Researcher: The target is an SRPBCC family protein from Halobacteria, possibly a single domain of it. What kind of site does it offer our helical minibinder?

Modeller: One made of strands, loops and helices, with both nonpolar and charged side chains. All structures and binding outcomes here are computed, and none has been checked by experiment.

Researcher: The target sequence is: MNTVTLSRSIDAPAETVREAMADLQAFTEAAGFDDVAVDGDEVVITNHVGLLELQLELVVTVDEPDRLVLDQRDGIFESMETRYTVTGDTESCEVTAETDFALDVAIVGAVLDATVIERQRSAELTRQLDWLQERFEDGS

The starting binder is: DEEEMKKRRKIGKKFIKDFKKKFGDLDEDEEEFLKKFERFFKEVEENGDYDEDSQYELAIFMILLVKEWKKKLKKLQ

This is the structural model for those sequences.
């Protein structure tokens, strides 16, 4: 099990930032995937990696005022969950993005350094946090 | 380079050994796997260097191969 955790302080009300995250299409696209399709609680991501095409099917399992959680239903991971937590007040908040994922890394790790996958996940989450921050830092 | 080809085959053989240990025998010929593995490295080499993008692509390729082989093992049951 590998874990990536990132946090970002945003000078905006927690409720407003959380509402921006509810736009699953835009929020997921902010991660930089090639194609995102949203149907209710289901999110389908398509990404191209060189000559390869990846598809991930995610589902929203928690949608609460302070939390958003998505799980992989189908994709390259044996299991994967991404959790966003928004804590704060009417002036500012902190958004924490955390993803846990499992791979058959014992086989891959015997041949390759799986750190590159962690860096990619970190870059994806960073872009989502940047997107949130940019929406609320007018005049930057 | 003959030495680089030996390195790639060693990596491929190690992968097969570890896969068999965890999941059992394959229905696919070991030499067919090594050909796929060598072709993938050749394509990565021809399209660029071994930067982070190429390393990520190789990791994804290996993951997809594991998934493909798991499907084949399930069918043999």
């Amino acid at each position: 099990m590998n874990t990536v955790t990132l946090s970002r302080s945003i000078d905006a009300p927690a409720e407003t930032v959380r509402e921006a995250m509810a736009d699953l299409q835009a929020f997921t696209e902010a991660a930089g995937f090639d194609d995102v399709a949203v149907d209710g609680d289901e999110v389908v991501i398509t990404n191209h990696v060189g000559l390869l095409e990846l598809q991930l099917e995610l589902v929203v399992t928690v949608d609460e005022p302070d939390r958003l959680v998505l799980d992989q239903r189908d994709g390259i991971f044996e299991s994967m969950e991404t959790r966003y937590t928004v804590t704060g007040d009417t002036e500012s908040c902190e958004v924490t993005a955390e993803t846990d994922f499992a791979l058959d890394v014992a086989i891959v790790g015997a041949v390759l350094d799986a750190t590159v996958i962690e860096r990619q996940r970190s870059a994806e989450l960073t872009r989502q946090l940047d997107w949130l921050q940019e929406r609320f830092e007018d005049g930057s | 380079d003959e030495e680089e080809m030996k390195k790639r085959r060693k990596i491929g053989k190690k992968f097969i050994k570890d896969f068999k240990k965890k999941f059992g025998d394959l229905d696919e010929d070991e030499e067919e796997f090594l050909k796929k593995f060598e072709r993938f490295f050749k394509e990565v080499e021809e399209n660029g260097d071994y930067d982070e993008d190429s390393q990520y692509e190789l990791a994804i390729f290996m993951i997809l191969l594991v998934k493909e082989w798991k499907k084949k093992l399930k069918k043999l049951q």

Where does the binder sit, and what's the binding outcome of A59I with I60L?

Modeller: The pair brings a predicted improvement. The starting binder has no reliable placement, but now its third helix settles on the target. Binder Ile59 rests against target Leu112, Val116 and Ile117, and binder Leu60 against target Val49, Leu52 and Leu54. Both patches are hydrophobic, so burying them plausibly helps, though neither mutation can take sole credit. This becomes the working design.

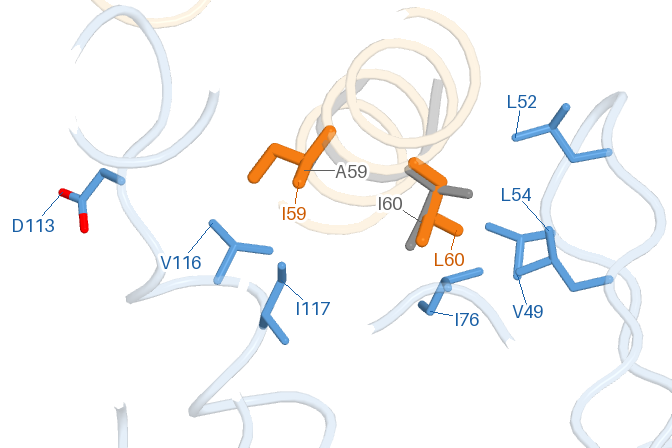
A59I and I60L near target Val49, Leu52, Leu54, Val116 and Ile117, with old side chains gray, new ones orange and target residues blue. In every panel, a dashed line is a polar contact in that particular model; the text goes by what most predictions agree on, which may be fewer bonds.

Researcher: Does the candidate with E43R and I59V bind more tightly or more loosely than the working design?

Modeller: Neither; it is predicted to bind about as well. Binder Val59 reaches the same target residues as isoleucine, and position 43, in the second helix, only grazes target Leu51 either way. Binder Arg39 loses target Leu51 and binder Val66 loses target Asp104, at little apparent cost. The working design stays.

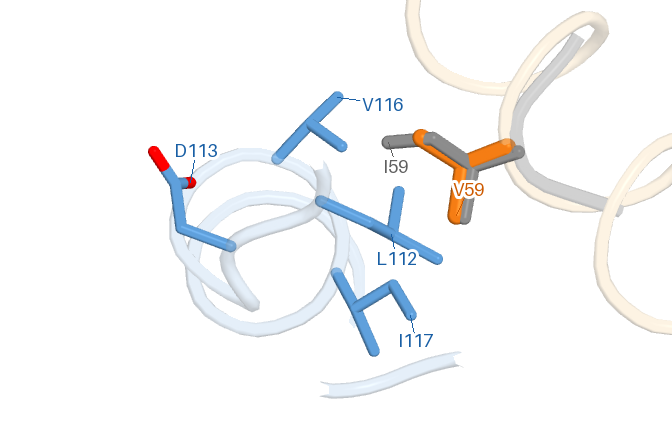
I59V beside target Leu112, Val116 and Ile117.

Researcher: Do R39I and Q55M compromise binding?

Modeller: Yes, severely, in the prediction, so they are dropped. Binder Arg39, in the second helix, lies against target Leu51, while binder Gln55, in the third, skims target Val116. With both replaced, no dependable pose emerges, and either could be responsible.

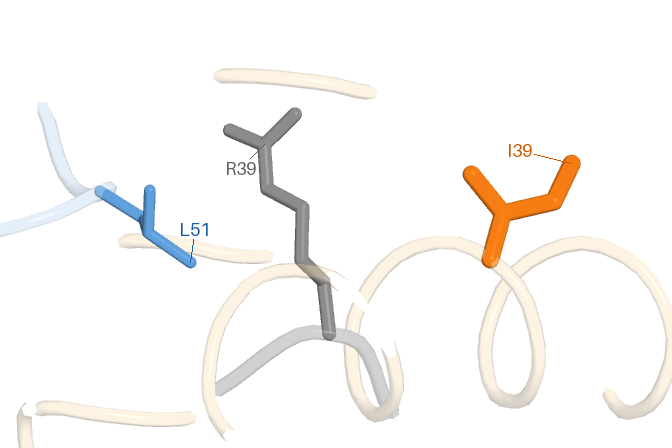
R39I near target Leu51, with the variant laid onto the earlier design's pose.

Researcher: Is binding better after R39V alone?

Modeller: No, it is predicted to be far worse, and we keep arginine. The pose again becomes uncertain, so changing binder position 39 is enough. Valine and isoleucine both branch close to the backbone, which may suit this helix poorly. Losing target Leu51 seems an incomplete explanation, since that contact also disappears in the E43R and I59V candidate.

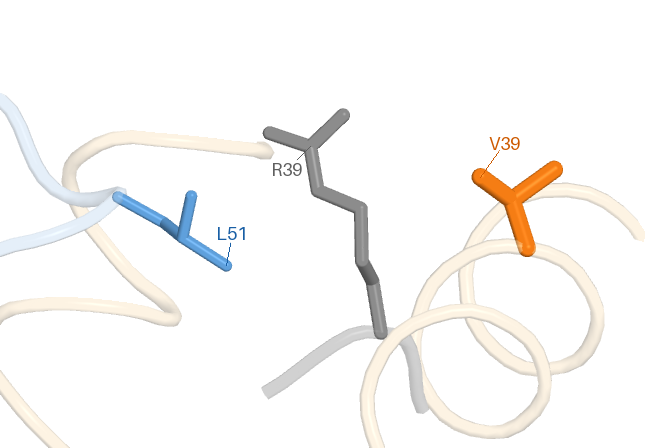
R39V near target Leu51, overlaid on the earlier design's pose.

Researcher: Would V66P tighten or loosen the grip on the target?

Modeller: Loosen it greatly, by the prediction. Binder Val66 sits against target Asp104 and Ile107, whereas the proline version has no settled placement. Proline cannot donate a backbone hydrogen bond, so it probably distorts the third helix. Valine stays.

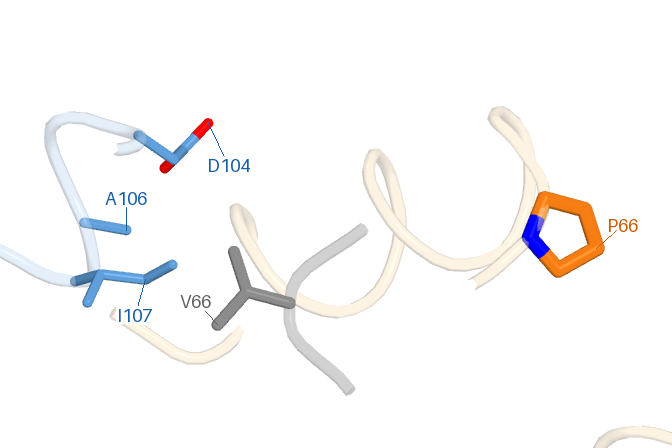
V66P near target Asp104, Ala106 and Ile107, superimposed on the earlier design's pose.

Researcher: Are R8E and L60V harmful or helpful?

Modeller: Very harmful to predicted binding, and both are discarded. Binder Arg8, in the first helix, brushes target Asp113 and Val116, and binder Leu60 covers target Val49, Leu52 and Leu54. The candidate has no trustworthy pose. Glutamate might repel the aspartate, and valine might underfill the patch, but the effects can't be separated.

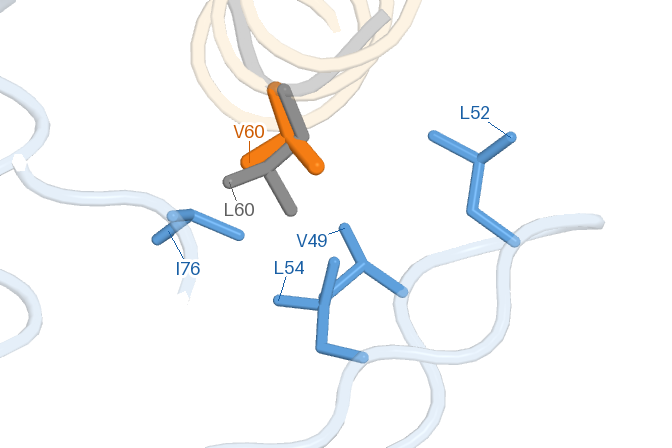
L60V among target Val49, Leu52, Leu54 and Ile76.

Researcher: What's the outcome of L64M with V66T?

Modeller: A reduction in predicted binding, so neither is kept. Binder Met64 adds target Leu54 to the Leu52 contact that leucine makes, while binder Thr66 holds target Ile107 but lets go of Asp104. Binder Phe15 and Trp69 also meet target Ile107 as binder Ile63 leaves it, and binder Glu57 reaches target Leu52. Perhaps a polar threonine suits that isoleucine poorly, but such mixed changes leave the cause unclear.

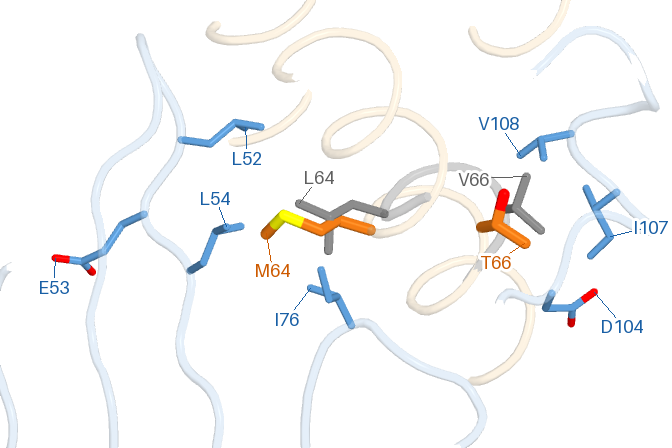
L64M and V66T near target Leu52, Leu54, Asp104 and Ile107.

Researcher: Does the candidate with E43R, D51S and Q55M bind more tightly or more loosely?

Modeller: More tightly, as modelled, and all three enter the working design. The contacts don't explain it. Binder position 43 still just grazes target Leu51, position 55 still skims target Val116, and loop position 51 makes no lasting contact. Removing negative charge may help against an acidic target, but that is conjecture.

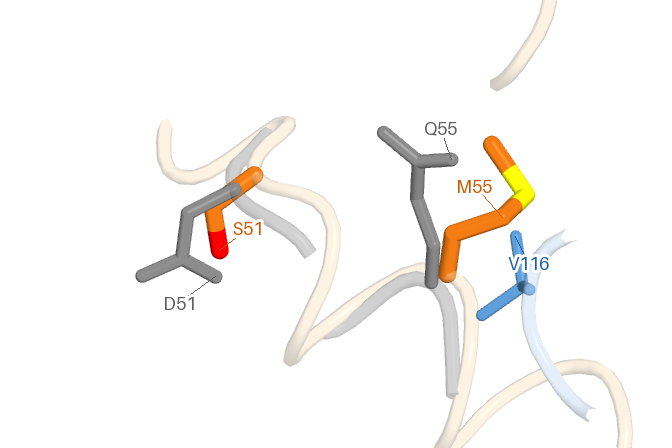
Q55M and D51S, with target Val116 drawn.

Researcher: Does L60I compromise binding?

Modeller: Yes, it is predicted to, so leucine remains. Binder Ile60 touches the same target Val49, Leu52 and Leu54, but its neighbours shift. Binder Glu57 loses target Gly50 and its hydrogen bond to the target Leu51 backbone, and binder Ile59 loses target Val116. New contacts, including a salt bridge from binder Lys67 to target Asp74, evidently don't compensate. As leucine and isoleucine are isomers, shape seems to matter here.

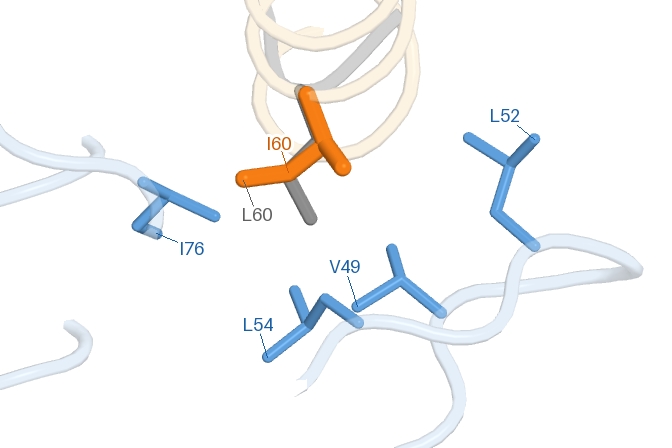
L60I against target Val49, Leu52, Leu54 and Ile76.

Researcher: Is binding better after F33R, L60E and F61G?

Modeller: No, the prediction is much worse, and none is retained. Binder Phe33, in the second helix, lightly touches target Leu52, binder Phe61 lies on target Leu51 and Leu52, and binder Leu60 fills the adjoining patch. Afterwards the binder cannot be placed reliably. Charges and a glycine probably strip away hydrophobic cover, and glycine may also weaken the helix.

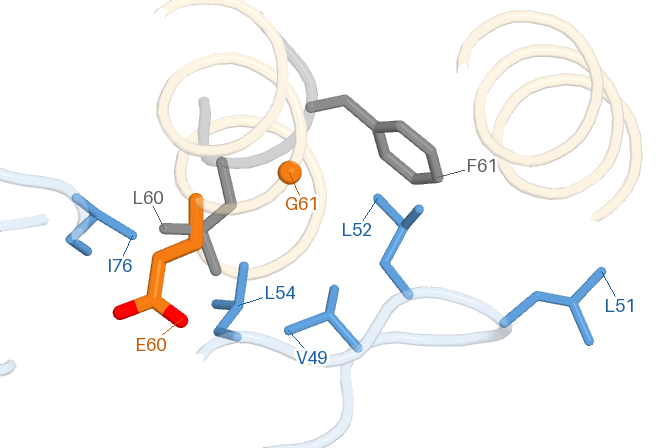
L60E and F61G near target Val49, Leu51, Leu52 and Leu54.

Researcher: Would L60K with L64N tighten or loosen the grip?

Modeller: It is expected to loosen it sharply, so both leucines stay. They share target Leu52, and without them no clear pose forms. Burying a charge or an amide against nonpolar side chains likely costs hydration with little in return.

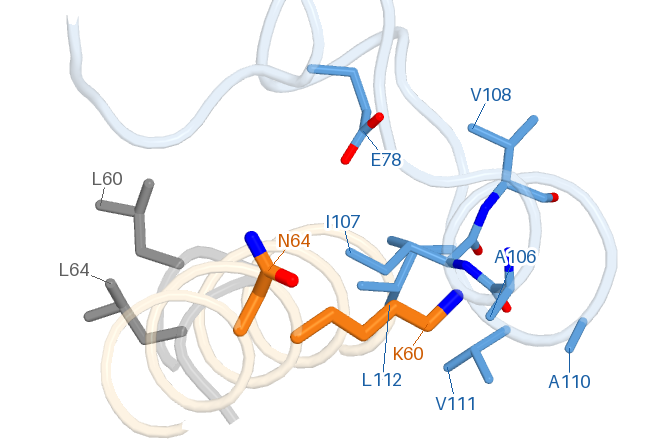
L60K and L64N laid onto the earlier design's pose, with target Glu78, Ile107, Val111 and Leu112 among the residues drawn.

Researcher: Are F40L, I59F and F61L harmful or helpful?

Modeller: Strongly harmful, in the prediction, and they are set aside. Binder Phe40 grazes target Leu51, Ile59 meets target Leu112, Val116 and Ile117, and Phe61 covers target Leu51 and Leu52. The candidate's placement is uncertain although everything remains hydrophobic. A ring may crowd position 59, or the leucines may leave gaps.

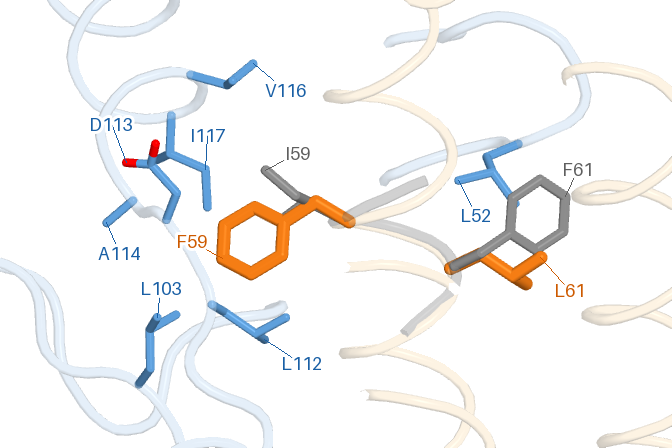
I59F and F61L near target Leu52, Leu112, Val116 and Ile117.

Researcher: What's the binding outcome of F15W?

Modeller: A predicted improvement, which joins the working design. Binder Phe15, in the first helix, has no consistent target contact, whereas tryptophan lies across target Ala106, Ile107 and Ala110. The larger ring apparently spans the gap to that helix, whose small alanines leave room. Binder Arg8 also comes to rest on target Val111 and hydrogen-bonds to its backbone.

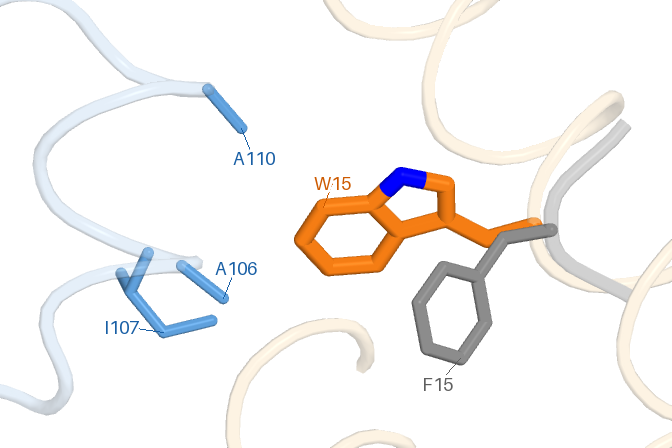
F15W beside target Ala106, Ile107 and Ala110.

Researcher: Does the candidate with Y56M and F61L bind more tightly or more loosely?

Modeller: Far more loosely, as computed, so both rings stay. Binder Tyr56 spans target Val49, Val116, Ile117 and Gln120, and methionine misses Val49. Binder Leu61 keeps target Leu52 but not Leu51. Binder Glu57 also comes away from target Val49 and Gly50, while binder Arg8 moves its hydrogen bond to the target Asp113 backbone. Together, the rings seem to secure the stretch from target Val49 to Leu52.

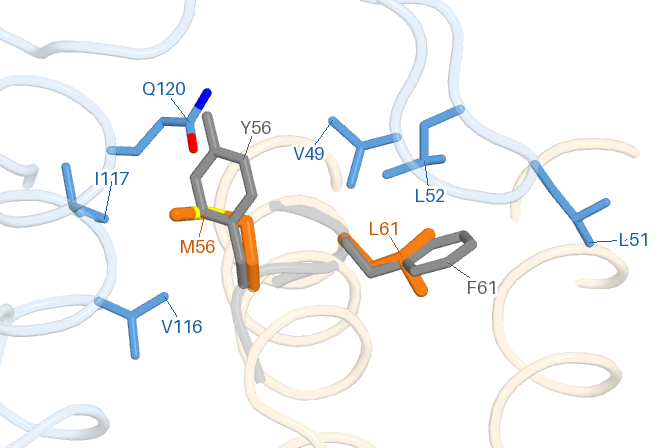
Y56M and F61L near target Val49, Leu51, Leu52, Val116, Ile117 and Gln120.

Researcher: Do E57R and L60H compromise binding?

Modeller: Yes, the predicted loss is large, and neither is adopted. Binder Glu57 nestles against target Val49 and Gly50 and hydrogen-bonds to the target Leu51 backbone. The candidate has no convincing pose. Arginine cannot accept a hydrogen bond as glutamate does, and histidine brings a polar ring to Leu60's hydrophobic patch, so either might be the cause.

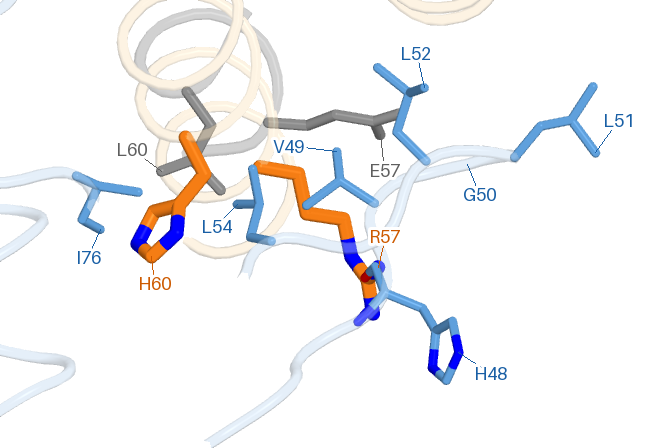
E57R and L60H near target Val49, Gly50, Leu51, Leu52 and Leu54.

Researcher: Is binding better after E57Q and V66Y?

Modeller: No, it is predicted to be worse, so the working design stands. Binder Gln57 keeps target Val49 but loses Gly50 and the backbone hydrogen bond. Binder Tyr66 retains valine's partners, adds target Ala106 and hydrogen-bonds to target Asp104. Meanwhile binder Trp15 loses Ala106, and binder Arg43 settles on target Leu51. Glutamine may be a poorer acceptor, or tyrosine may crowd the tryptophan.

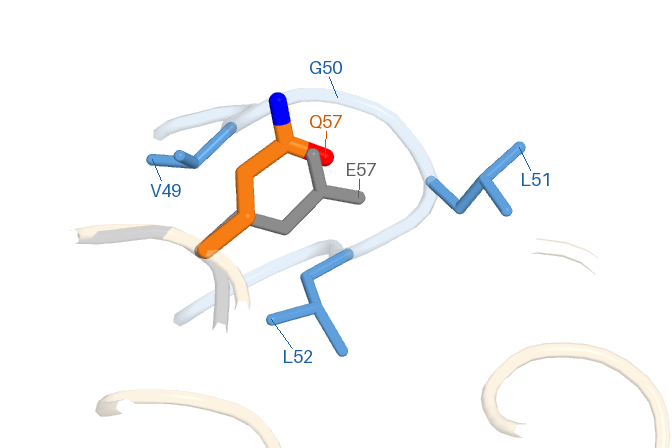
E57Q beside target Val49, Gly50, Leu51 and Leu52.

Researcher: Would R8T with D29E tighten or loosen the grip?

Modeller: Tighten it, by the prediction, and both are carried forward. Binder Thr8 gives up arginine's hydrogen bond to target Val111 and only brushes that residue and Ala110. Binder position 29, in the second helix, stays clear of the target. Binder Glu4 gains a hydrogen bond to the target Asp113 backbone, while binder Glu52 loses its packing against target Arg119. The contacts give no clear reason, though glutamate generally favors a helix more than aspartate does.

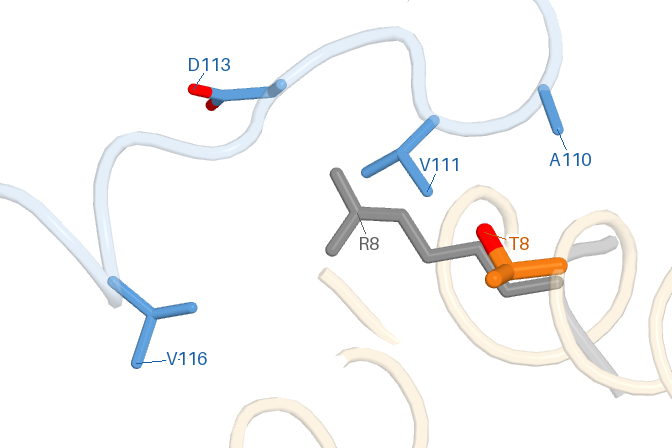
R8T near target Ala110, Val111, Asp113 and Val116.

Researcher: Are K10E, G24K and F41L harmful or helpful?

Modeller: Neither, with predicted binding about level, so they aren't kept. These binder positions lie in the first helix, a loop and the second helix. None touches the target consistently before or after, which probably explains the tolerance.

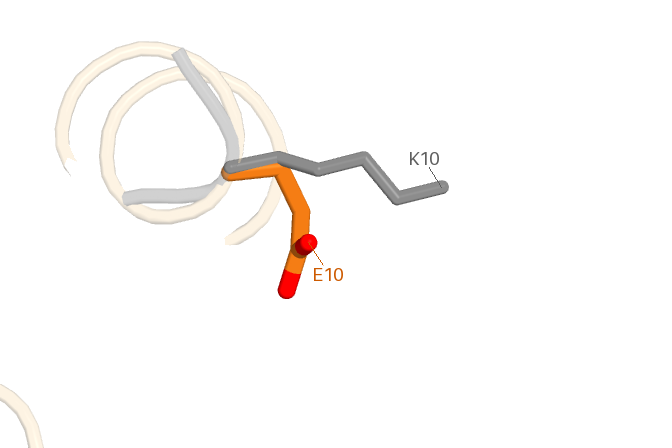
K10E, with no target residue close enough to draw.

Researcher: What's the binding outcome of D1S?

Modeller: No meaningful predicted shift, and the working design is unchanged. The binder's first residue makes no lasting target contact in either form. Binder Glu4 loses its hydrogen bond to the target Asp113 backbone, suggesting that bond contributes little.

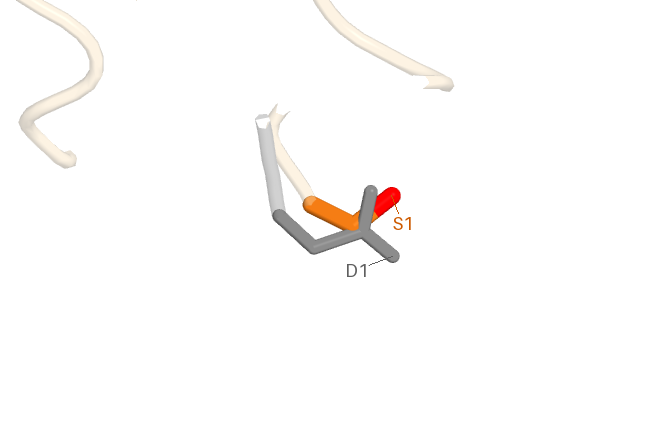
D1S, with no target residue near enough to show.

Researcher: Which design is best overall?

Modeller: The one carrying R8T, F15W, D29E, E43R, D51S, Q55M, A59I and I60L. It has a confidently modelled interface and far better predicted binding than the start.

Its sequence is: DEEEMKKTRKIGKKWIKDFKKKFGDLDEEEEEFLKKFERFFKRVEENGDYSEDSMYELILFMILLVKEWKKKLKKLQ

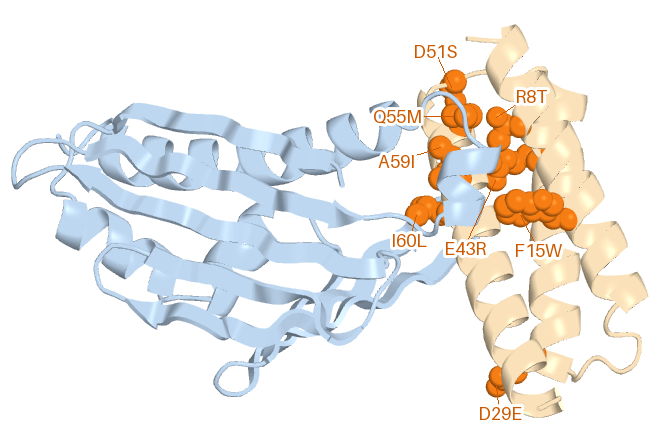
The whole final complex, with the target pale blue, the binder pale orange and side chains that differ from the start as orange spheres.

Researcher: What does this target want from a binder?

Modeller: The predictions favor a hydrophobic face on the binder's third helix. Leucine at 60 suits target Val49, Leu52 and Leu54 better than its isomer. Beside it, binder Tyr56 spans target Val49 and Ile117, while binder Phe61 and Leu64 cover target Leu52. Position 59 takes a medium aliphatic residue against target Ile117, and binder Ile63 and Val66 meet target Ile107. From the first helix, a large tryptophan at 15 reaches target Ala106, Ile107 and Ala110.

Polar contacts border this core. Binder Glu57 and Lys67 hydrogen-bond to the target backbone at Leu51 and Gly75, respectively. Salt bridges join binder Glu52 to target Arg119, and binder Lys70 to target Glu78 and Asp104, though neither binder residue is varied here.

The predictions argue against proline at 66 and against valine or isoleucine in place of binder Arg39. From combined mutations, they also disfavor polar or charged residues at 60 and 64, and losing the rings at 56 and 61.